# Tuning a minibinder against a Rhodospirillales thioredoxin

The target was a thiol-disulfide isomerase and thioredoxin from Rhodospirillales.

Target sequence: MKRRAFILASLSLGGALAARPALAAPRGQRGLVIHDQPRPVAAIDIRDAESRPAGLDTLKGKPVLLNLWASWCMPCVAELPALDRLKPALDAQGVALVALSLDRSGKVAVANTFARLGIKNLDIRTDENRVAAEKLDAPALPVTLLIDAQGREVARFIGAAEWDGVPAARLLDTLAAGTRPTPDMAPPPVRMGTAP

Starting binder sequence: SKQERIRRLRELFEQFMRMMREEKRLILQDIQDDIDDVKNHPGDYDDPEERLRELRRDRRFIRLLVRNFMRNWRRFYEEQLQRILDE

Computed backbone of the complex, before any changes:
């Protein structure tokens, strides 16, 4: 049962895979989606490296950048170093950065990926019940939710991005300030590292 | 060198394709185990026929989903390759 939640929530727009009876298929095009009104965020069971609860409810009062990724997702892995470099700046702005792994092997897969990439700042965060993609309506990976200090999703970015650059900083400044982003603030495409 | 970066990018792409194929295999195995459980122990389920329909639908969607992910990884790889070639 729990392993199926990944498939129901991971509706890709590339094949008309929108078989979810209750909701319209999300738009799957790469880009920044800015909601007309902030939307509630479903509760999901996020765990830390010690398997302790580390859900979004523990971050109330802080804006959150929530990134959904997996170790088997090539564009997800391509953007992890930029997110890692960004984390200290977001911490300084009072914005929580959560890189939430959907890996079925959980924290083992995350730790191996972080070690291989030299990740220093990101925390291990896992989707215990493998329902986050479904509950957060994430049709493709990676996807990054911009969540305001009241715990509501104001925007999301679909696709991989260079998160630690100047264009992304404008978008992230709006999240920190609680102001509305604009479409021209979409972060630029990521370059995948090929160094040994 | 540009050629070395191209080679390493291809190796990464092939690694991710292998990882996606293995993840697919494991998920499909779990679904098949669940199908077998319903068939072997129908009394454990309120509506075993509905459960089987669910599981078979999930199996179809996993195959479609993985195909779509692999297409998207290939597109991403081709974009990264083109950037190296344009340098």
């Amino acid at each position: 049962m729990k392993r199926r939640a990944f498939i129901l929530a991971s509706l890709s727009l590339g094949g008309a895979l929108a078989a979810r009876p209750a909701l319209a298929a999300p738009r799957g095009q790469r880009g920044l989606v800015i909601h007309d009104q902030p939307r509630p965020v479903a509760a999901i069971d996020i765990r830390d490296a010690e398997s302790r609860p580390a859900g979004l409810d523990t971050l109330k009062g802080k804006p959150v950048l929530l990134n959904l990724w997996a170790s088997w997702c090539m564009p997800c892995v391509a953007e992890l170093p930029a997110l890692d470099r960004l984390k200290p700046a977001l911490d300084a702005q009072g914005v929580a950065l959560v890189a939430l792994s959907l890996d079925r092997s959980g924290k083992v897969a995350v730790a191996n990926t972080f070690a291989r990439l030299g990740i220093k700042n990101l925390d291990i965060r896992t989707d215990e019940n493998r329902v986050a993609a479904e509950k957060l309506d994430a049709p493709a990976l990676p996807v990054t939710l911009l969540i305001d200090a009241q715990g509501r999703e104001v925007a999301r970015f679909i696709g991989a991005a260079e998160w630690d650059g100047v264009p992304a900083a404008r978008l992230l400044d709006t999240l920190a300030a609680g102001t509305r982003p604009t479409p021209d603030m979409a972060p630029p495409p990521v370059r995948m590292g090929t160094a040994p | 060198s540009k050629q070395e970066r191209i080679r390493r990018l291809r190796e990464l792409f092939e690694q991710f394709m292998r990882m996606m194929r293995e993840e697919k295999r494991l998920i499909l195995q779990d679904i098949q185990d669940d199908i077998d459980d319903v068939k072997n122990h129908p009394g454990d389920y309120d509506d075993p026929e509905e459960r089987l329909r669910e599981l078979r639908r999930d199996r179809r969607f996993i195959r479609l989903l993985v195909r779509n992910f692999m297409r998207n990884w290939r597109r991403f790889y081709e974009e990264q390759l083109q950037r190296i070639l344009d340098e």

All the structures and binding outcomes here were predicted by computer, and none was measured.

## Along the binder's first helix

The first mutant paired L9V with F16V, and its predicted binding came out far worse than that of the baseline, the starting design. Binder Leu9 had rested against target Thr194, while binder Phe16 had nestled among target Trp72, Cys73, Met74, Val77 and Met192. With both shortened to valine, the binder could not be placed reliably. Lost hydrophobic bulk and valine's poor fit in helices were plausible causes, though the two mutations' effects could not be separated. Neither was kept.

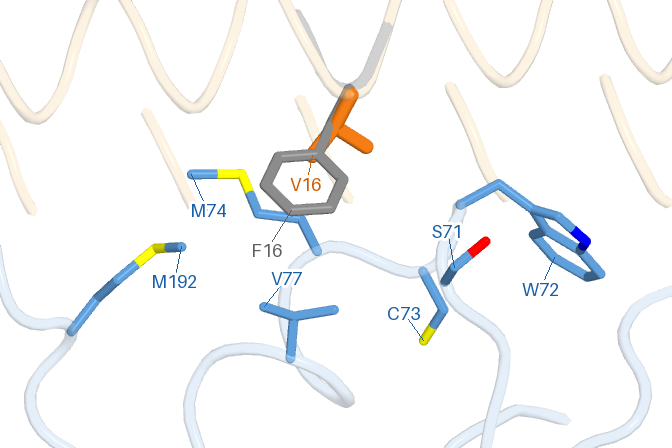
F16V laid onto the starting pose, with the old side chain in gray, the new one in orange, and target residues including Trp72, Met74 and Val77 in blue. Throughout, dashed lines are the polar contacts of just the one model drawn; some don't hold up in repeat predictions, and the text doesn't count them.

With E23Y, the binder likely ranked far below the baseline, and the mutation was dropped. Binder Glu23 had lain against target Trp72 and Arg104, but the tyrosine mutant yielded no trustworthy pose to compare. A bulky ring may not have fitted there, or the negative charge may have mattered beside the arginine.

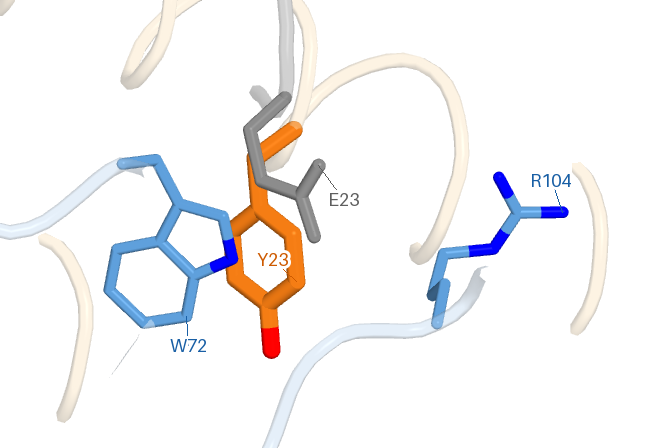
E23Y with target Trp72 and Arg104.

The R8N/R51V mutant's affinity probably stayed level with the baseline. Binder Arg8 had touched target Thr194 and Pro196; in a shifted pose, the asparagine stayed against Thr194 and hydrogen-bonded to its backbone. On the second helix, binder Arg51 had met target Met1 and sat near the like-charged Arg4, whereas valine found no lasting partner. A new hydrogen bond and one less positive charge apparently brought no net benefit, so the baseline stood.

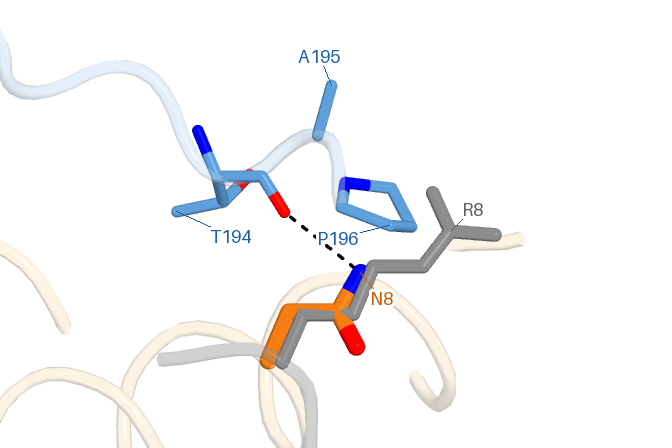
R8N beside target Thr194, Ala195 and Pro196.

No effect on affinity was expected from L26E with D30Q. Binder Leu26 had leaned on target Arg104, and glutamate turned that contact into a salt bridge. Binder Asp30 had formed salt bridges with target Arg3 and Arg104, which glutamine gave up for a contact with target Ala9. The pose moved, bringing binder Ile27 and Ile62 to target Leu13, and binder Phe61 to target Arg20. Gains and losses may have cancelled, and the pair was set aside.

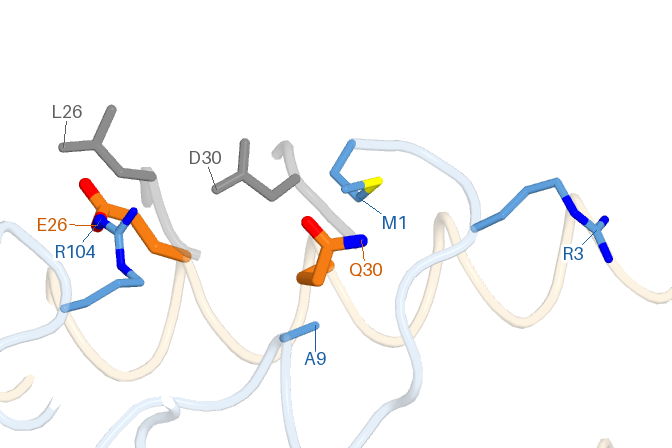
L26E and D30Q with target Met1, Arg3, Ala9 and Arg104.

## The target's Trp72 loop and the stretch from Glu134 to Leu141

Versus the baseline, F69T was predicted to bind better. Binder Phe69, on the second helix, had pressed against target Trp72. Threonine instead sat against target Leu141 and hydrogen-bonded to its backbone. Loops often leave backbone groups free to pair, which may explain why a small polar residue suited this spot.

The binder also shifted. Its Glu23 gained a hydrogen bond to the backbone of target Arg104, while approaching the like-charged Asp103, and its Asp30 formed a salt bridge with target Arg130. Binder Arg8 and Phe16 let go of target Thr194 and Met192, respectively. The benefit may have come from this whole rearrangement, and the F69T mutant became the baseline.

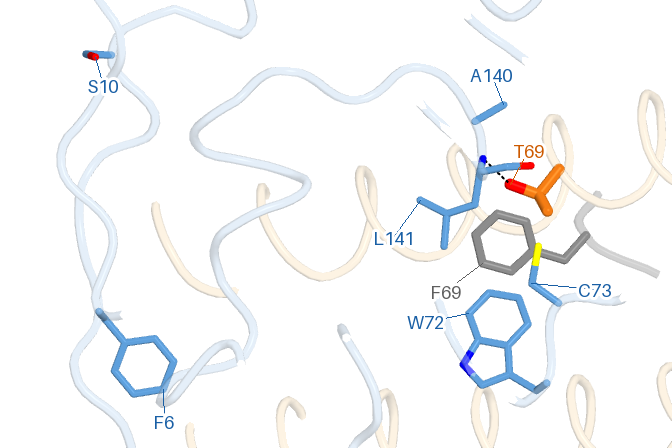
F69T among target residues including Trp72, Cys73, Ala140 and Leu141.

Relative to the new baseline, R57W made an equivalent binder in the predictions. Binder Arg57, on the second helix, had formed a salt bridge with target Glu134. Tryptophan lay against the same glutamate and hydrogen-bonded to it, suggesting that a charge was not required here. The mutation was not carried forward.

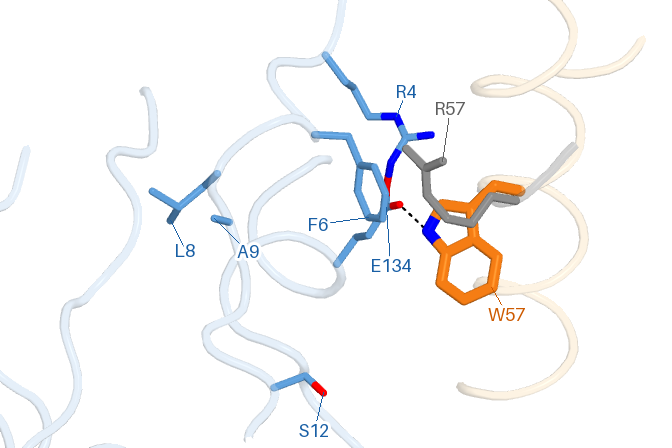
R57W with target Glu134 and nearby residues including Phe6 and Leu8.

Next came L65V, which was computed to bind worse than the baseline. Binder Leu65 had reached from the second helix to target Ala138 and Ala140, whereas valine met Pro139. Binder Phe61 and Leu64 also picked up that proline, and binder Glu23 gained a hydrogen bond to target Trp72. However, binder Phe13, Phe16 and Thr69 lost their packing against target Met74, Val77 and Leu141, respectively. The shorter, beta-branched side chain seemed to unsettle the wider interface, so leucine stayed.

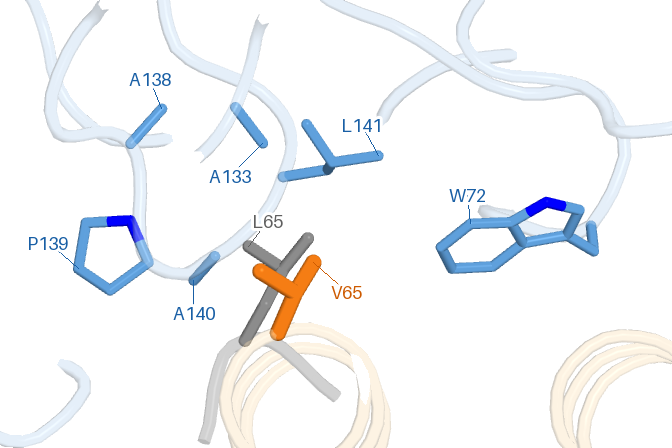
L65V with target Trp72, Ala133 and the loop from Ala138 to Leu141.

With F16A, the design likely fell far below the baseline as a binder. The ring of binder Phe16 had spanned target Trp72, Cys73, Met74 and Val77, but alanine reached only Met74. Binder Phe13 lost that methionine, and binder Glu23 lost its hydrogen bond to target Arg104. New contacts elsewhere, including binder Asn68 with target Ala140, evidently did not compensate. Together with the earlier mutant containing F16V, this suggested that the hydrophobic patch needed a large side chain. Phenylalanine was retained.

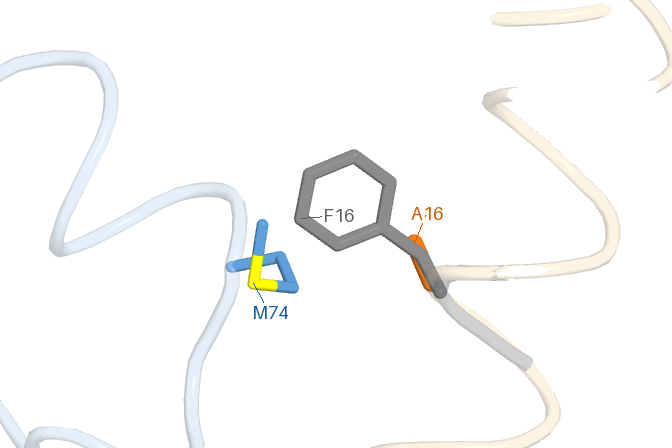
F16A beside target Met74, with the old binder laid onto the new pose.

## The target's Glu134 flank and the surface around Trp72 and Met74

The E54L/D58K mutant's affinity probably matched the baseline's. Position 54, on the binder's second helix, had no steady partner as either glutamate or leucine. Binder Asp58 had sat near the like-charged target Glu134, and lysine only grazed target Asn129, Arg130 and Glu134. Reversing the charge produced no salt bridge, perhaps explaining the lack of benefit. Neither mutation was kept.

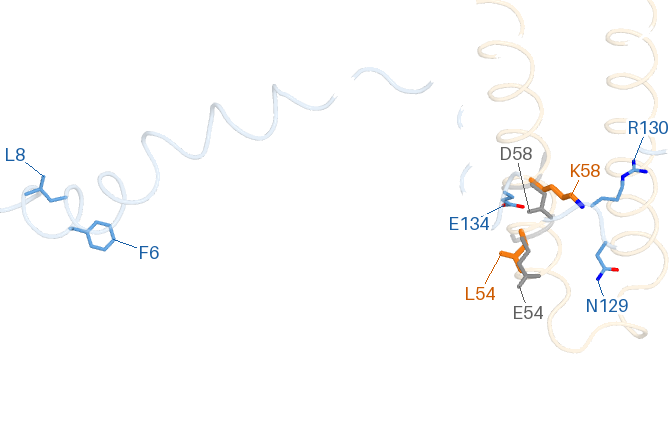
E54L and D58K with target residues including Asn129, Arg130 and Glu134.

For M20A, no effect on affinity was expected. Binder Met20, on the first helix, had touched target Trp72, and alanine still did, while binder Thr69 gained a contact with the same ring. Methionine's length therefore seemed dispensable, but the baseline was unchanged.

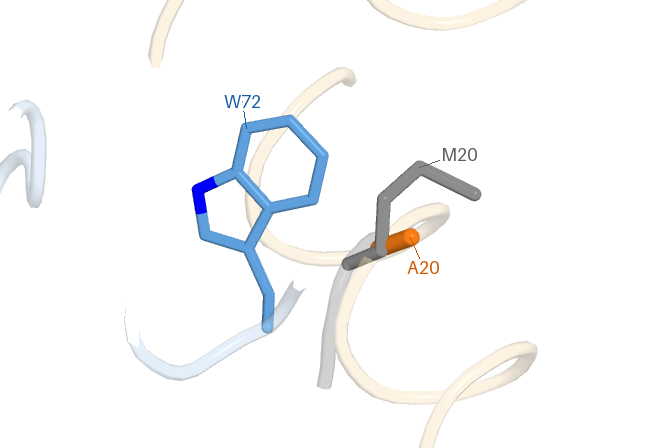
M20A next to target Trp72.

Versus the baseline, R51Q with R57V was modelled to bind about equally well. Binder Arg51 had no stable contact in this pose, and glutamine merely brushed target Phe6. Valine reduced binder Arg57's salt bridge with target Glu134 to a glancing touch, while binder Arg8 and Arg71 gained hydrogen bonds to the backbones of target Thr194 and Arg27, respectively. As with R57W, the salt bridge appeared replaceable. The pair was not adopted.

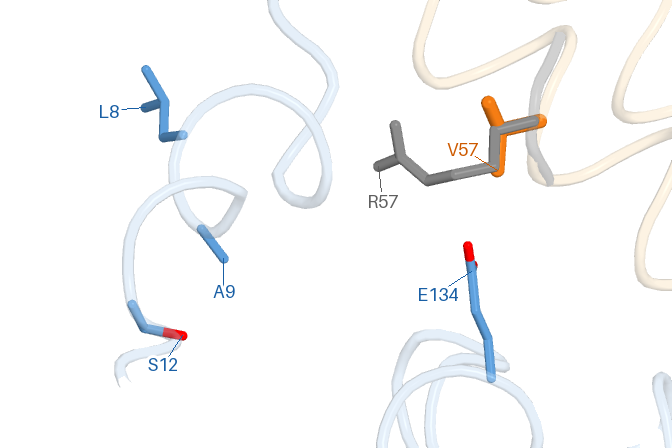
R57V with target Leu8, Ala9, Ser12 and Glu134.

Relative to the baseline, E54H gave an equivalent predicted binder and was left behind. Histidine just reached target Glu134, where binder Glu54 had made no lasting contact. Binder Ile27 also met target Arg130, and binder Arg71 hydrogen-bonded to the backbone of target Arg27. Position 54 was probably too peripheral to matter much.

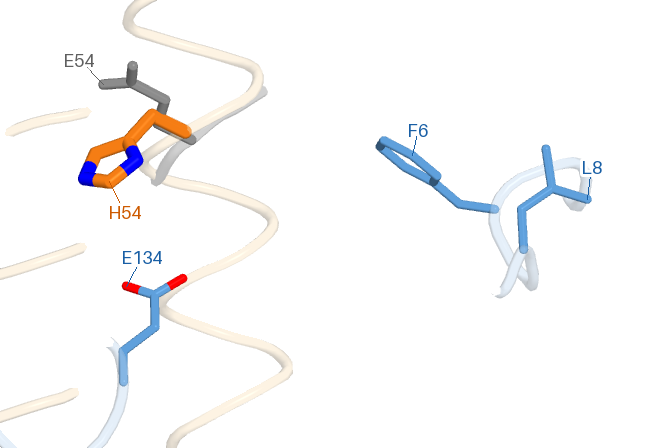
E54H near target Phe6, Leu8 and Glu134.

For F13Y, the computed comparison with the baseline came out even. Binder Phe13 lay against target Met74 from the first helix, and tyrosine did the same. The shared ring presumably supplied the contact, with the hydroxyl adding little. Phenylalanine stayed.

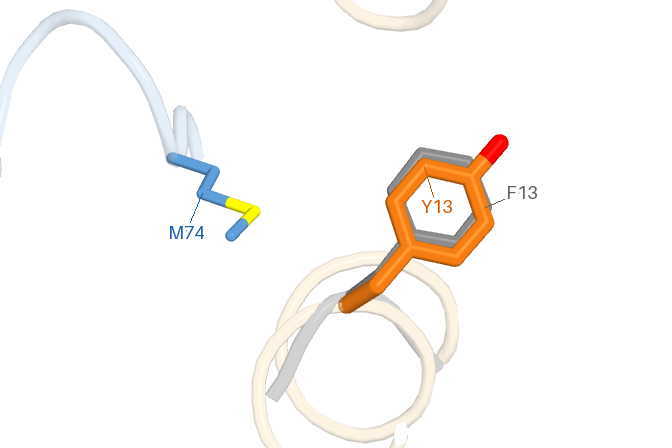
F13Y against target Met74.

With M20A and D58L, the binder likely ranked alongside the baseline. Alanine again preserved binder position 20's contact with target Trp72. Leucine removed binder Asp58's negative charge from beside target Glu134 and settled against Val131 and Glu134. Binder Leu65 and Thr69 also gained contacts with target Leu141 and Trp72, respectively. These favorable-looking changes did not explain the flat result, and the baseline held.

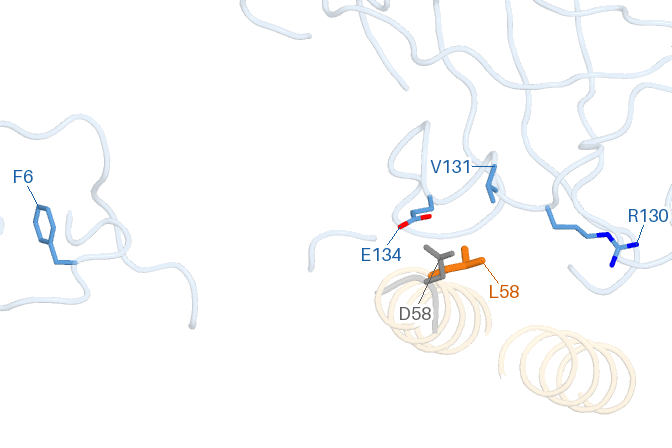
D58L with target Phe6, Arg130, Val131 and Glu134.

## The target's Trp72–Pro75 segment and its surroundings

The M20A/W73N mutant's affinity probably rose above the baseline. Binder Ala20 touched target Trp72, as methionine had. On the second helix, binder Trp73 had covered target Trp72, Cys73, Met74 and Pro75. Asparagine stayed against target Cys73 and Met74 and hydrogen-bonded to the backbones of Trp72 and Met74. As the pose shifted, binder Phe16 reached target Ser71, and binder Phe61 and Leu64 met target Pro139. Binder Asn72 and Gln80 lost hydrogen bonds to the backbones of target Gly28 and Val190, respectively.

Because M20A alone had been neutral, W73N was the likelier source of the gain, although it was never tried without M20A. A compact amide may have satisfied this stretch of backbone better than a bulky indole could. Both mutations entered the baseline.

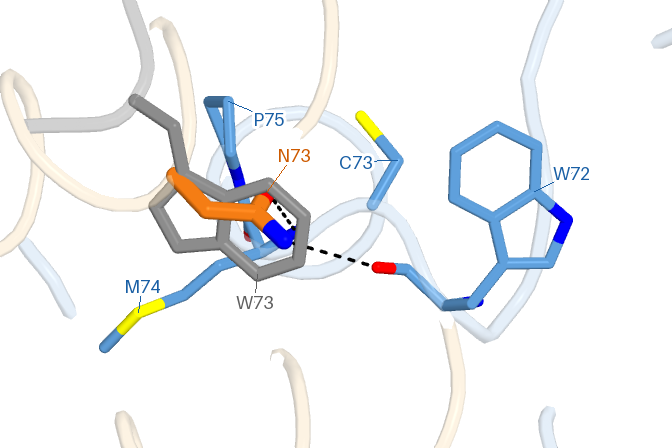
W73N with target Trp72, Cys73, Met74 and Pro75.

No change in affinity was expected from adding L12Q and I27M, both on the first helix. Binder Leu12 had rested on target Met74 and Met192, which glutamine only skimmed. Methionine preserved binder Ile27's contact with target Arg104. Close hydrophobic contact at position 12 seemed optional, at least in this pairing, and neither mutation was kept.

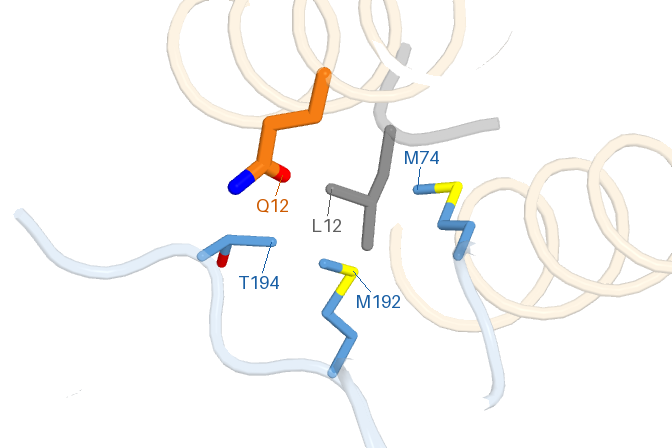
L12Q near target Met74, Met192 and Thr194.

## The interface as a whole

The best design carried M20A, F69T and W73N, and its predicted binding was far better than the starting design's.

Final binder sequence: SKQERIRRLRELFEQFMRMAREEKRLILQDIQDDIDDVKNHPGDYDDPEERLRELRRDRRFIRLLVRNTMRNNRRFYEEQLQRILDE

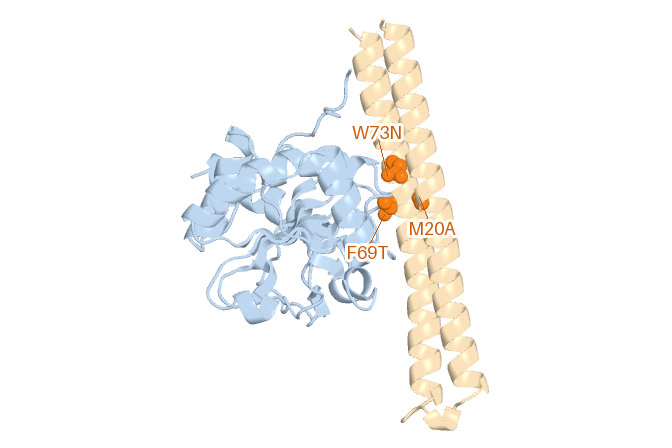
The final complex, with the target in pale blue, the binder in pale orange and the M20A, F69T and W73N side chains as orange spheres.

The predictions favored a large hydrophobic anchor combined with small polar residues that paired with the target's backbone. Binder Phe16 was the anchor, spanning target Ser71 to Met74 and Val77. Binder Thr69 hydrogen-bonded to the backbone of target Leu141, and binder Asn73, introduced with Ala20, did the same at target Trp72 and Met74. Leucine was preferred to valine at binder position 65, against the target's Pro139–Leu141 loop, and glutamate to tyrosine at position 23, beside target Trp72 and Arg104.

The mutations tried at binder positions 51, 54, 57 and 58 made little predicted difference, even when they relieved like charges, and position 13 accepted either phenylalanine or tyrosine. The predictions argued against shrinking binder Phe16 or Leu65, placing tyrosine at position 23, or keeping bulky aromatics at positions 69 and 73, where smaller hydrogen-bonding side chains were favored.